Engineer: Which surface does this minibinder cover on its target, a SEC-C domain-containing protein from Eubacteriales?

The target sequence is: MSLYEEWKEVSDIDPTEDEKGYKELWNEYLTKETAFYEDILGKKQDVVEGTINELAEKYDVTPVMMAGFMDGISQSLKSGLDNLEELEADTQVRLEIDFEKLYYNMVGVPAQWLYELPQWDDILTAQRKRELMKASRERNTVVKKEKVGRNDPCPCGSGKKYKKCCGRNA

The starting binder is: GLTFKEQYKMVQEAIEKIENISDESIDELAELFKDKISIKNLKEFLLIAFRYYVARGGKDPRAEFIIDIIIKVLKRLKQ

A model of the two together, with the target as the first chain:
């Protein structure tokens, strides 16, 4: 079982059955994830490389949790991460970070706790941040408009117009 | 159905109207969300609330309130 598959398994805690385990996992993951990005952004480190073990030790997480971070950043790399589902502890990775993609994706989540990190101020101008925010938010708006029109039959099957049913508060 | 963003907005607005966590308020939310908010997306919204909670050092009563509500609604939807 790869580190990525193991991450998907251990992170699939049902909060209704194990609320304590859910909170402990995500408290640690999210604290360490923020520290990971603070370090990368603070150093303006556009290339992060090493084995999974080396990176895990550097950022004080398990190799399984580091595979979770690889998943999280994978769409924000210049070339992508080809071997995500095959990662092992001794796998060498080279993350060539596209900071504009990273910011764009953080806004798209939205991951306000990450895209508002002060370390961004030395990487992107205020103007560029505004452009990327606008682009990310407009992409979400276009998808919504193309999916269901206000006067279309509601996809819930009620027979009502979307604007008078599921779209009433939109 | 609703997009992820539309579902998130619906959940936020519905929870904002809740003054107190009670069986009645949780029943109302569960009924409202039942066929409009996917379980997968509700779990994602839970994680977002938890991210704010952690980012603020575990001292965000509003995030804590939202976390408690979403977990209770998830439990009700299982029943």
């Amino acid at each position: 079982m790869s580190l990525y598959e193991e991450w998907k398994e251990v992170s699939d805690i049902d909060p209704t059955e194990d609320e304590k385990g859910y909170k402990e996992l995500w408290n640690e993951y999210l604290t360490k994830e923020t520290a990971f990005y603070e370090d990368i952004l603070g150093k303006k480190q556009d290339v992060v490389e090493g084995t999974i073990n080396e990176l895990a030790e550097k950022y004080d997480v398990t190799p399984v949790m580091m595979a979770g971070f690889m998943d999280g950043i994978s769409q924000s790399l210049k070339s992508g991460l080809d071997n995500l589902e095959e990662l092992e502890a001794d796998t060498q990775v080279r993350l060539e970070i596209d900071f504009e993609k990273l910011y764009y994706n953080m806004v798209g989540v939205p991951a306000q706790w990450l895209y508002e990190l002060p370390q961004w101020d030395d990487i992107l101008t205020a103007q560029r941040k505004r452009e990327l925010m606008k682009a990310s938010r407009e992409r979400n708006t276009v998808v919504k408009k193309e999916k269901v029109g206000r006067n279309d039959p509601c996809p819930c099957g009620s027979g009502k117009k979307y604007k008078k049913c599921c779209g009433r508060n939109a | 159905g609703l997009t992820f963003k539309e579902q998130y907005k619906m959940v936020q607005e519905a929870i904002e109207k809740i003054e107190n966590i009670s069986d009645e308020s949780i029943d109302e939310l569960a009924e409202l969300f039942k066929d409009k908010i996917s379980i997968k997306n509700l779990k994602e919204f839970l994680l977002i609330a938890f991210r704010y909670y952690v980012a603020r050092g575990g001292k965000d009563p509003r995030a804590e309130f939202i976390i408690d509500i979403i977990i209770k609604v998830l439990k009700r939807l299982k029943q």

Analyst: Binder helix 3 lies across the target's Y22, W26, L30 and W113, while helix 4 meets an acidic stretch around its D14, E17 and E19. Every structure and outcome here is predicted, and none is measured.

Engineer: Edits refer to the binder, and each design builds on the running best. What does L47F+R51V do?

Analyst: It is predicted to destabilize the complex. These helix 3 positions still touch target W26, L30 and W113, but the binder shifts. Valine may be too short, or phenylalanine too bulky.

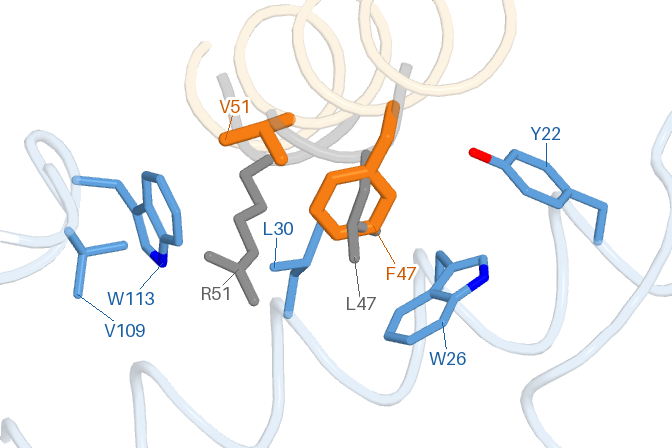
L47F+R51V near target W26, L30 and W113, with old side chains gray, new ones orange and target residues blue. Here and below, any dashes link polar atoms that lie close in one sampled model; some don't hold up in repeat predictions, and the text doesn't count them.

Engineer: And A14G+F50A?

Analyst: A large predicted loss, with no reliable placement on the target. Alanine removes the ring that lay against target K23, W26 and N27. Position 14 has no lasting contact, but glycine could loosen helix 1.

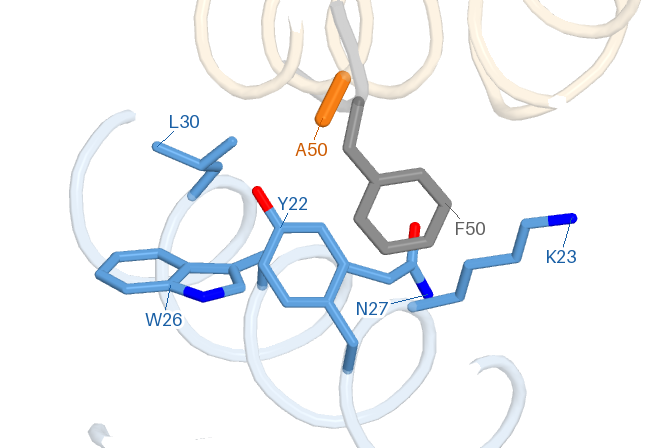
F50A beside target K23, W26 and N27.

Engineer: What about L2F+D68E?

Analyst: The prediction is essentially unchanged. Loop position 2 stays off the target. On helix 4, D68 sat near the like-charged target E19; glutamate makes no steady contact, and the binder shifts without benefit.

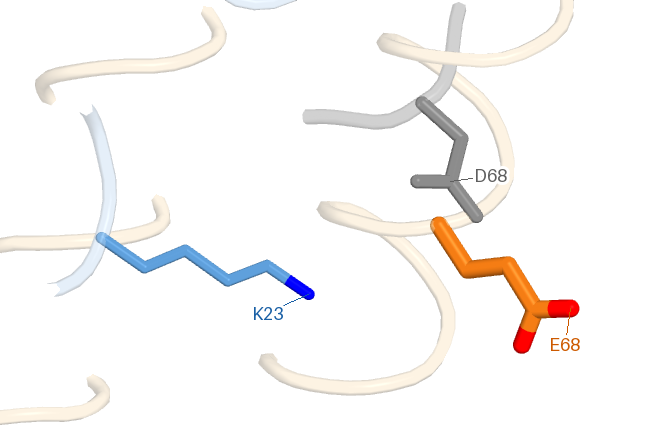
D68E with target K23.

Engineer: How does E6L+R51W+Y52L fare?

Analyst: It is predicted to destabilize the complex severely, leaving the binding mode uncertain. Binder R51 and Y52 both rested on target W113, so replacing them together may spoil that fit. E6, on helix 1, had no stable contact.

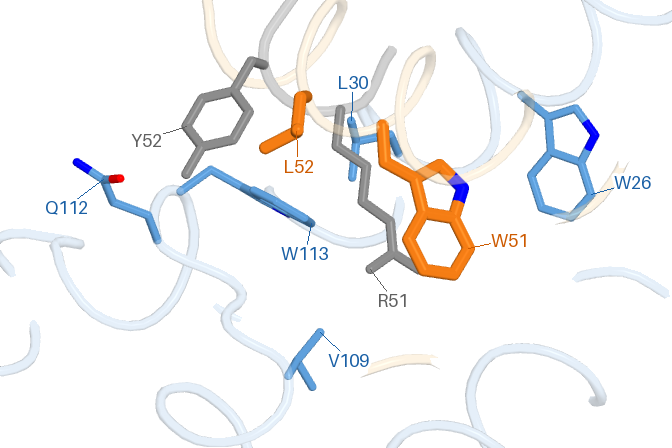
R51W+Y52L near target L30, Q112 and W113.

Engineer: What follows from F50L+Y52R?

Analyst: Neither gain nor loss is predicted. The binder moves, bringing L50 against target Y22 and W26, while R52 gives up the tyrosine's contacts with target Q112 and W113. Neither ring seems indispensable, though the edits could offset each other.

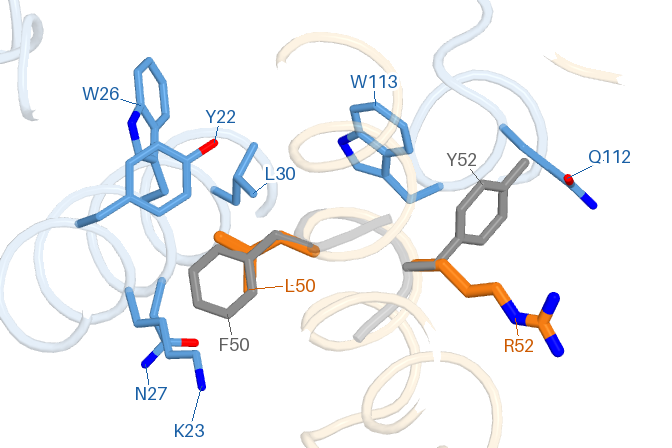
F50L+Y52R among target Y22, W26, Q112 and W113.

Engineer: And L47Q+Y52S?

Analyst: That is a predicted loss. In a shifted pose, Q47 keeps target W26 and hydrogen-bonds to Y22, but the small S52 only grazes target W113. The new bond apparently cannot make up for the other changes.

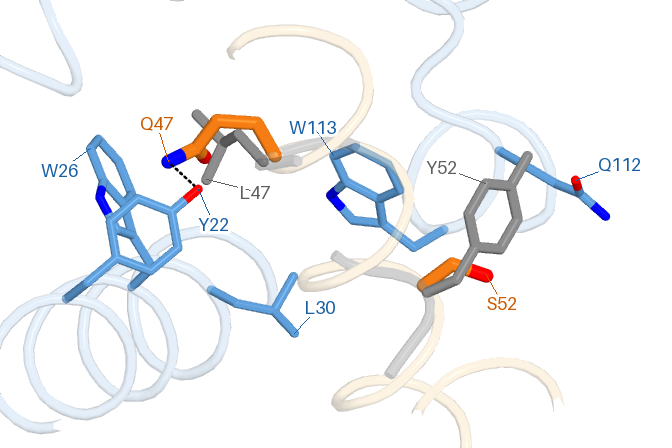
L47Q+Y52S with target Y22, W26 and W113.

Engineer: On helix 4, what does I71Y+L74T+K78H do?

Analyst: The predicted loss is large, and no dependable pose emerges. I71 lay against target E19, and L74 brushed target P15 and T16. K78 formed salt bridges with target D14 and E17, which a mostly neutral histidine would probably weaken.

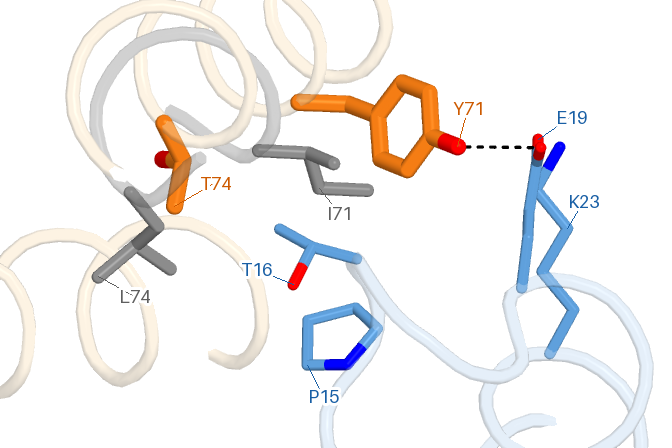
I71Y+L74T near target P15, T16 and E19.

Engineer: What about E6W+F50N+Y52F?

Analyst: This is predicted to destabilize the complex greatly, with no trustworthy arrangement. Polar asparagine may suit target W26 poorly, but the added tryptophan on helix 1 and the lost hydroxyl at 52 could also matter.

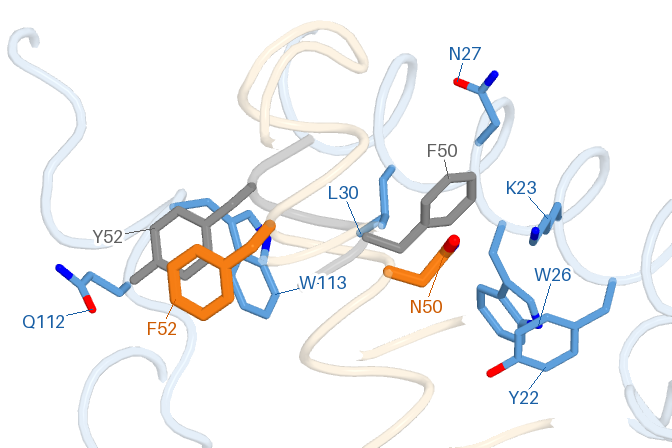
F50N+Y52F with target W26, N27, Q112 and W113.

Engineer: How does F50L+R51K compare?

Analyst: It is predicted to stabilize the complex and becomes the running best. The binder sits differently: L50 now meets target P15 and Y22, and K51 adds target W26 to L30 and W113. Lysine's flexible hydrocarbon stem plausibly fits among those nonpolar side chains, though neither edit is isolated.

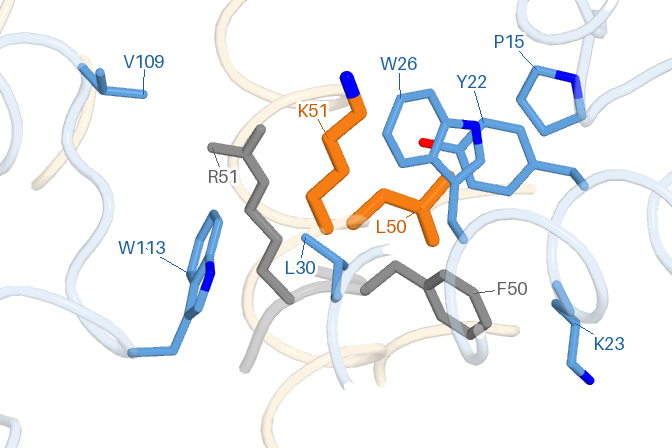
F50L+R51K among target P15, Y22, W26, L30 and W113.

Engineer: And F4H+L74F?

Analyst: A large predicted loss, without a credible pose. F4 on helix 1 only skimmed target V109 and N140, as L74 did target P15 and T16. Such light contacts do not explain the result.

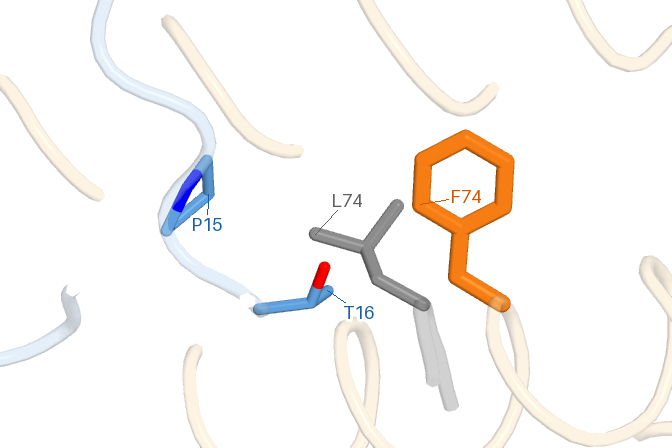
L74F near target P15 and T16, with the variant laid onto the earlier design's pose.

Engineer: What does V54R+E64K+L74M give?

Analyst: It is predicted to destabilize the complex sharply. V54 on helix 3 nestled against target W26, N27 and L30; arginine keeps only L30. On helix 4, K64 loses the salt bridge with target K23, probably because both are now positive. M74 settles on target P15 and T16, but the shifted binder loses other contacts, including K51's with target W26.

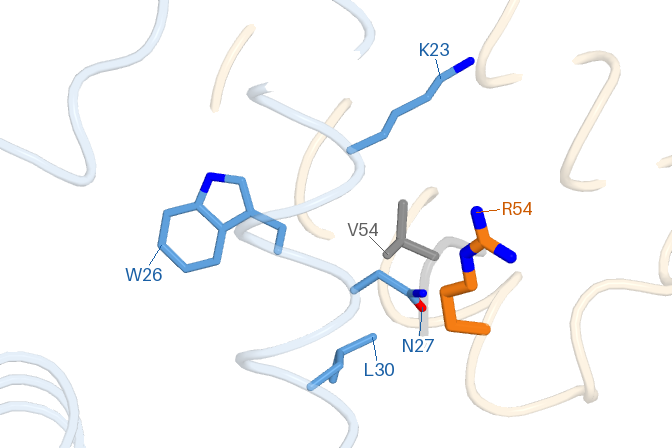
V54R beside target W26, N27 and L30.

Engineer: What about V54I+G57K?

Analyst: A predicted gain, and both edits carry forward. Isoleucine keeps valine's contacts and also reaches target Y22, suggesting that the extra carbon fills nonpolar space. K57, in a loop, just brushes target N27, and binder D68 gains a salt bridge with target K23.

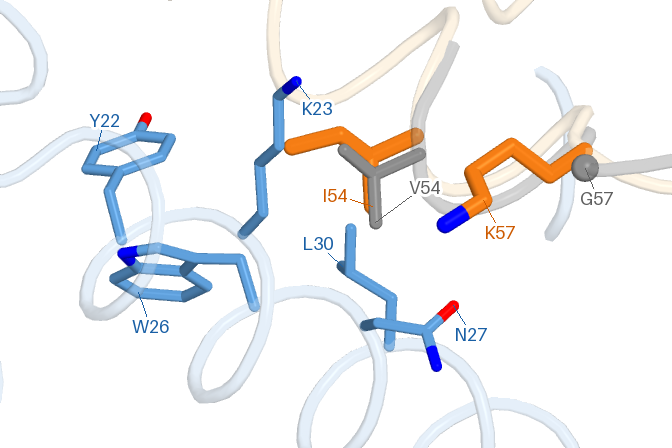
V54I+G57K with target Y22, W26, N27 and L30.

Engineer: On helix 1, how does K5E+Y8R fare?

Analyst: The pair is predicted to stabilize the complex, making it the running best. K5 faced the like-charged target R137, whereas E5 forms a salt bridge with it. R8 retains the contact with target P110 but brings its own positive charge near R137, so the reversal at 5 is the likelier contributor.

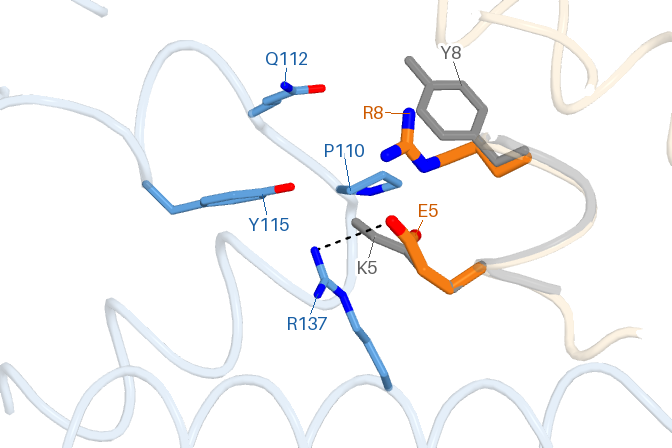
K5E+Y8R near target P110 and R137, with the old binder laid onto the new pose.

Engineer: And M10F+I21L+F45Q?

Analyst: These bring a predicted gain and are kept. None of the positions, in helix 1, a loop and helix 3 respectively, steadily touches the target before or after. Binder R8 gains a hydrogen bond to target Q112, so the effect may be indirect.

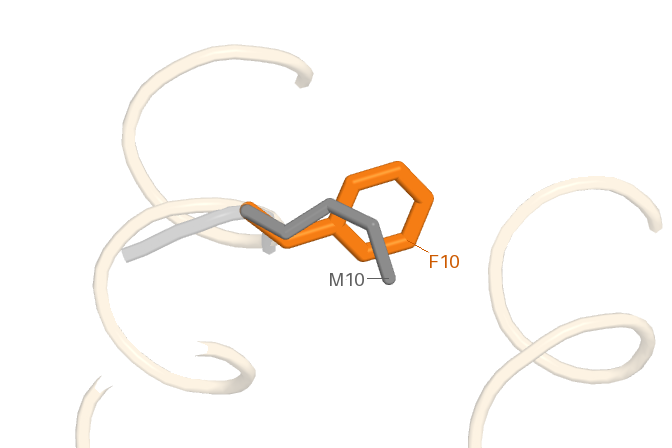
M10F, with no target residue close enough to be drawn.

Engineer: What happens with F4D+K51V+D68S?

Analyst: The predicted loss is large. F4 had come to rest on target P110, N140 and K144, and aspartate abandons them. The shorter V51 loses target W26, and S68 loses the salt bridge to target K23. As the binder shifts, E5 and R8 also lose their bonds to target R137 and Q112.

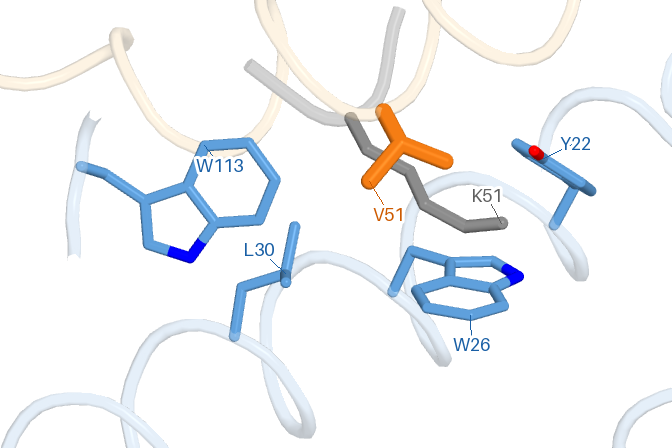
K51V with target W26, L30 and W113.

Engineer: And N41Y+L47V, on helix 3?

Analyst: The prediction stays about level, so the running best stands. Y41 lies against target K144 and E146 and hydrogen-bonds to the K144 backbone. But V47 leaves target P15 and scarcely reaches Y22, while binder T3 and F4 lose target T141 and N140. The changes may cancel.

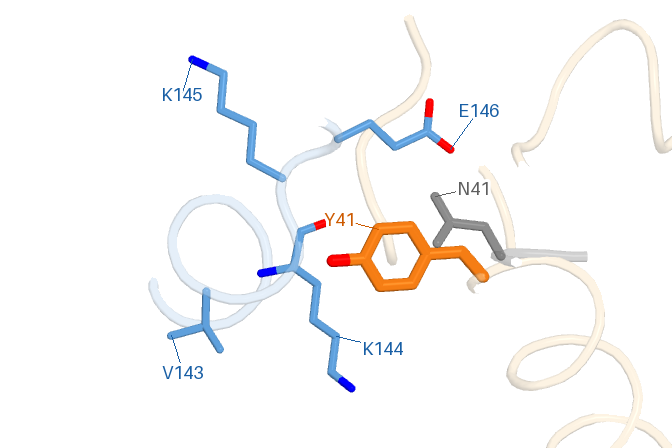
N41Y beside target K144 and E146.

Engineer: Which design is best overall?

Analyst: The one carrying K5E+Y8R+M10F+I21L+F45Q+F50L+R51K+V54I+G57K, a large predicted gain over the start with a confidently modelled interface.

Its sequence is: GLTFEEQRKFVQEAIEKIENLSDESIDELAELFKDKISIKNLKEQLLIALKYYIARKGKDPRAEFIIDIIIKVLKRLKQ

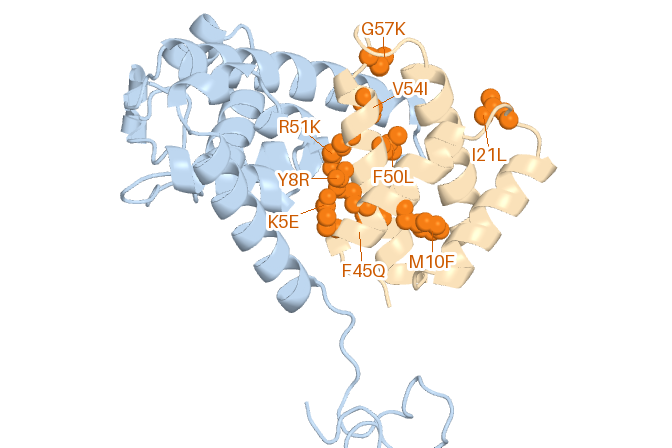
The final complex, with the target pale blue, the binder pale orange and side chains that differ from the start as orange spheres.

Engineer: What does this target want from a binder?

Analyst: The predictions favor nonpolar packing from helix 3: leucines at 47 and 50 against target P15, isoleucine at 54 against target Y22, W26 and L30, and a long lysine at 51 reaching target W26 and W113. Y52 also covers target W113, though it appears replaceable.

Around that core, they favor complementary charges: binder E5 with target R137, binder D68 with target K23, and binder K75 and K78 along the acidic stretch. Binder F4 adds a ring against target P110.

They disfavor designs with alanine or asparagine at 50, valine or tryptophan at 51, arginine at 54, polar replacements at 4, or histidine at 78. All of those came with other edits, so each warning remains an inference.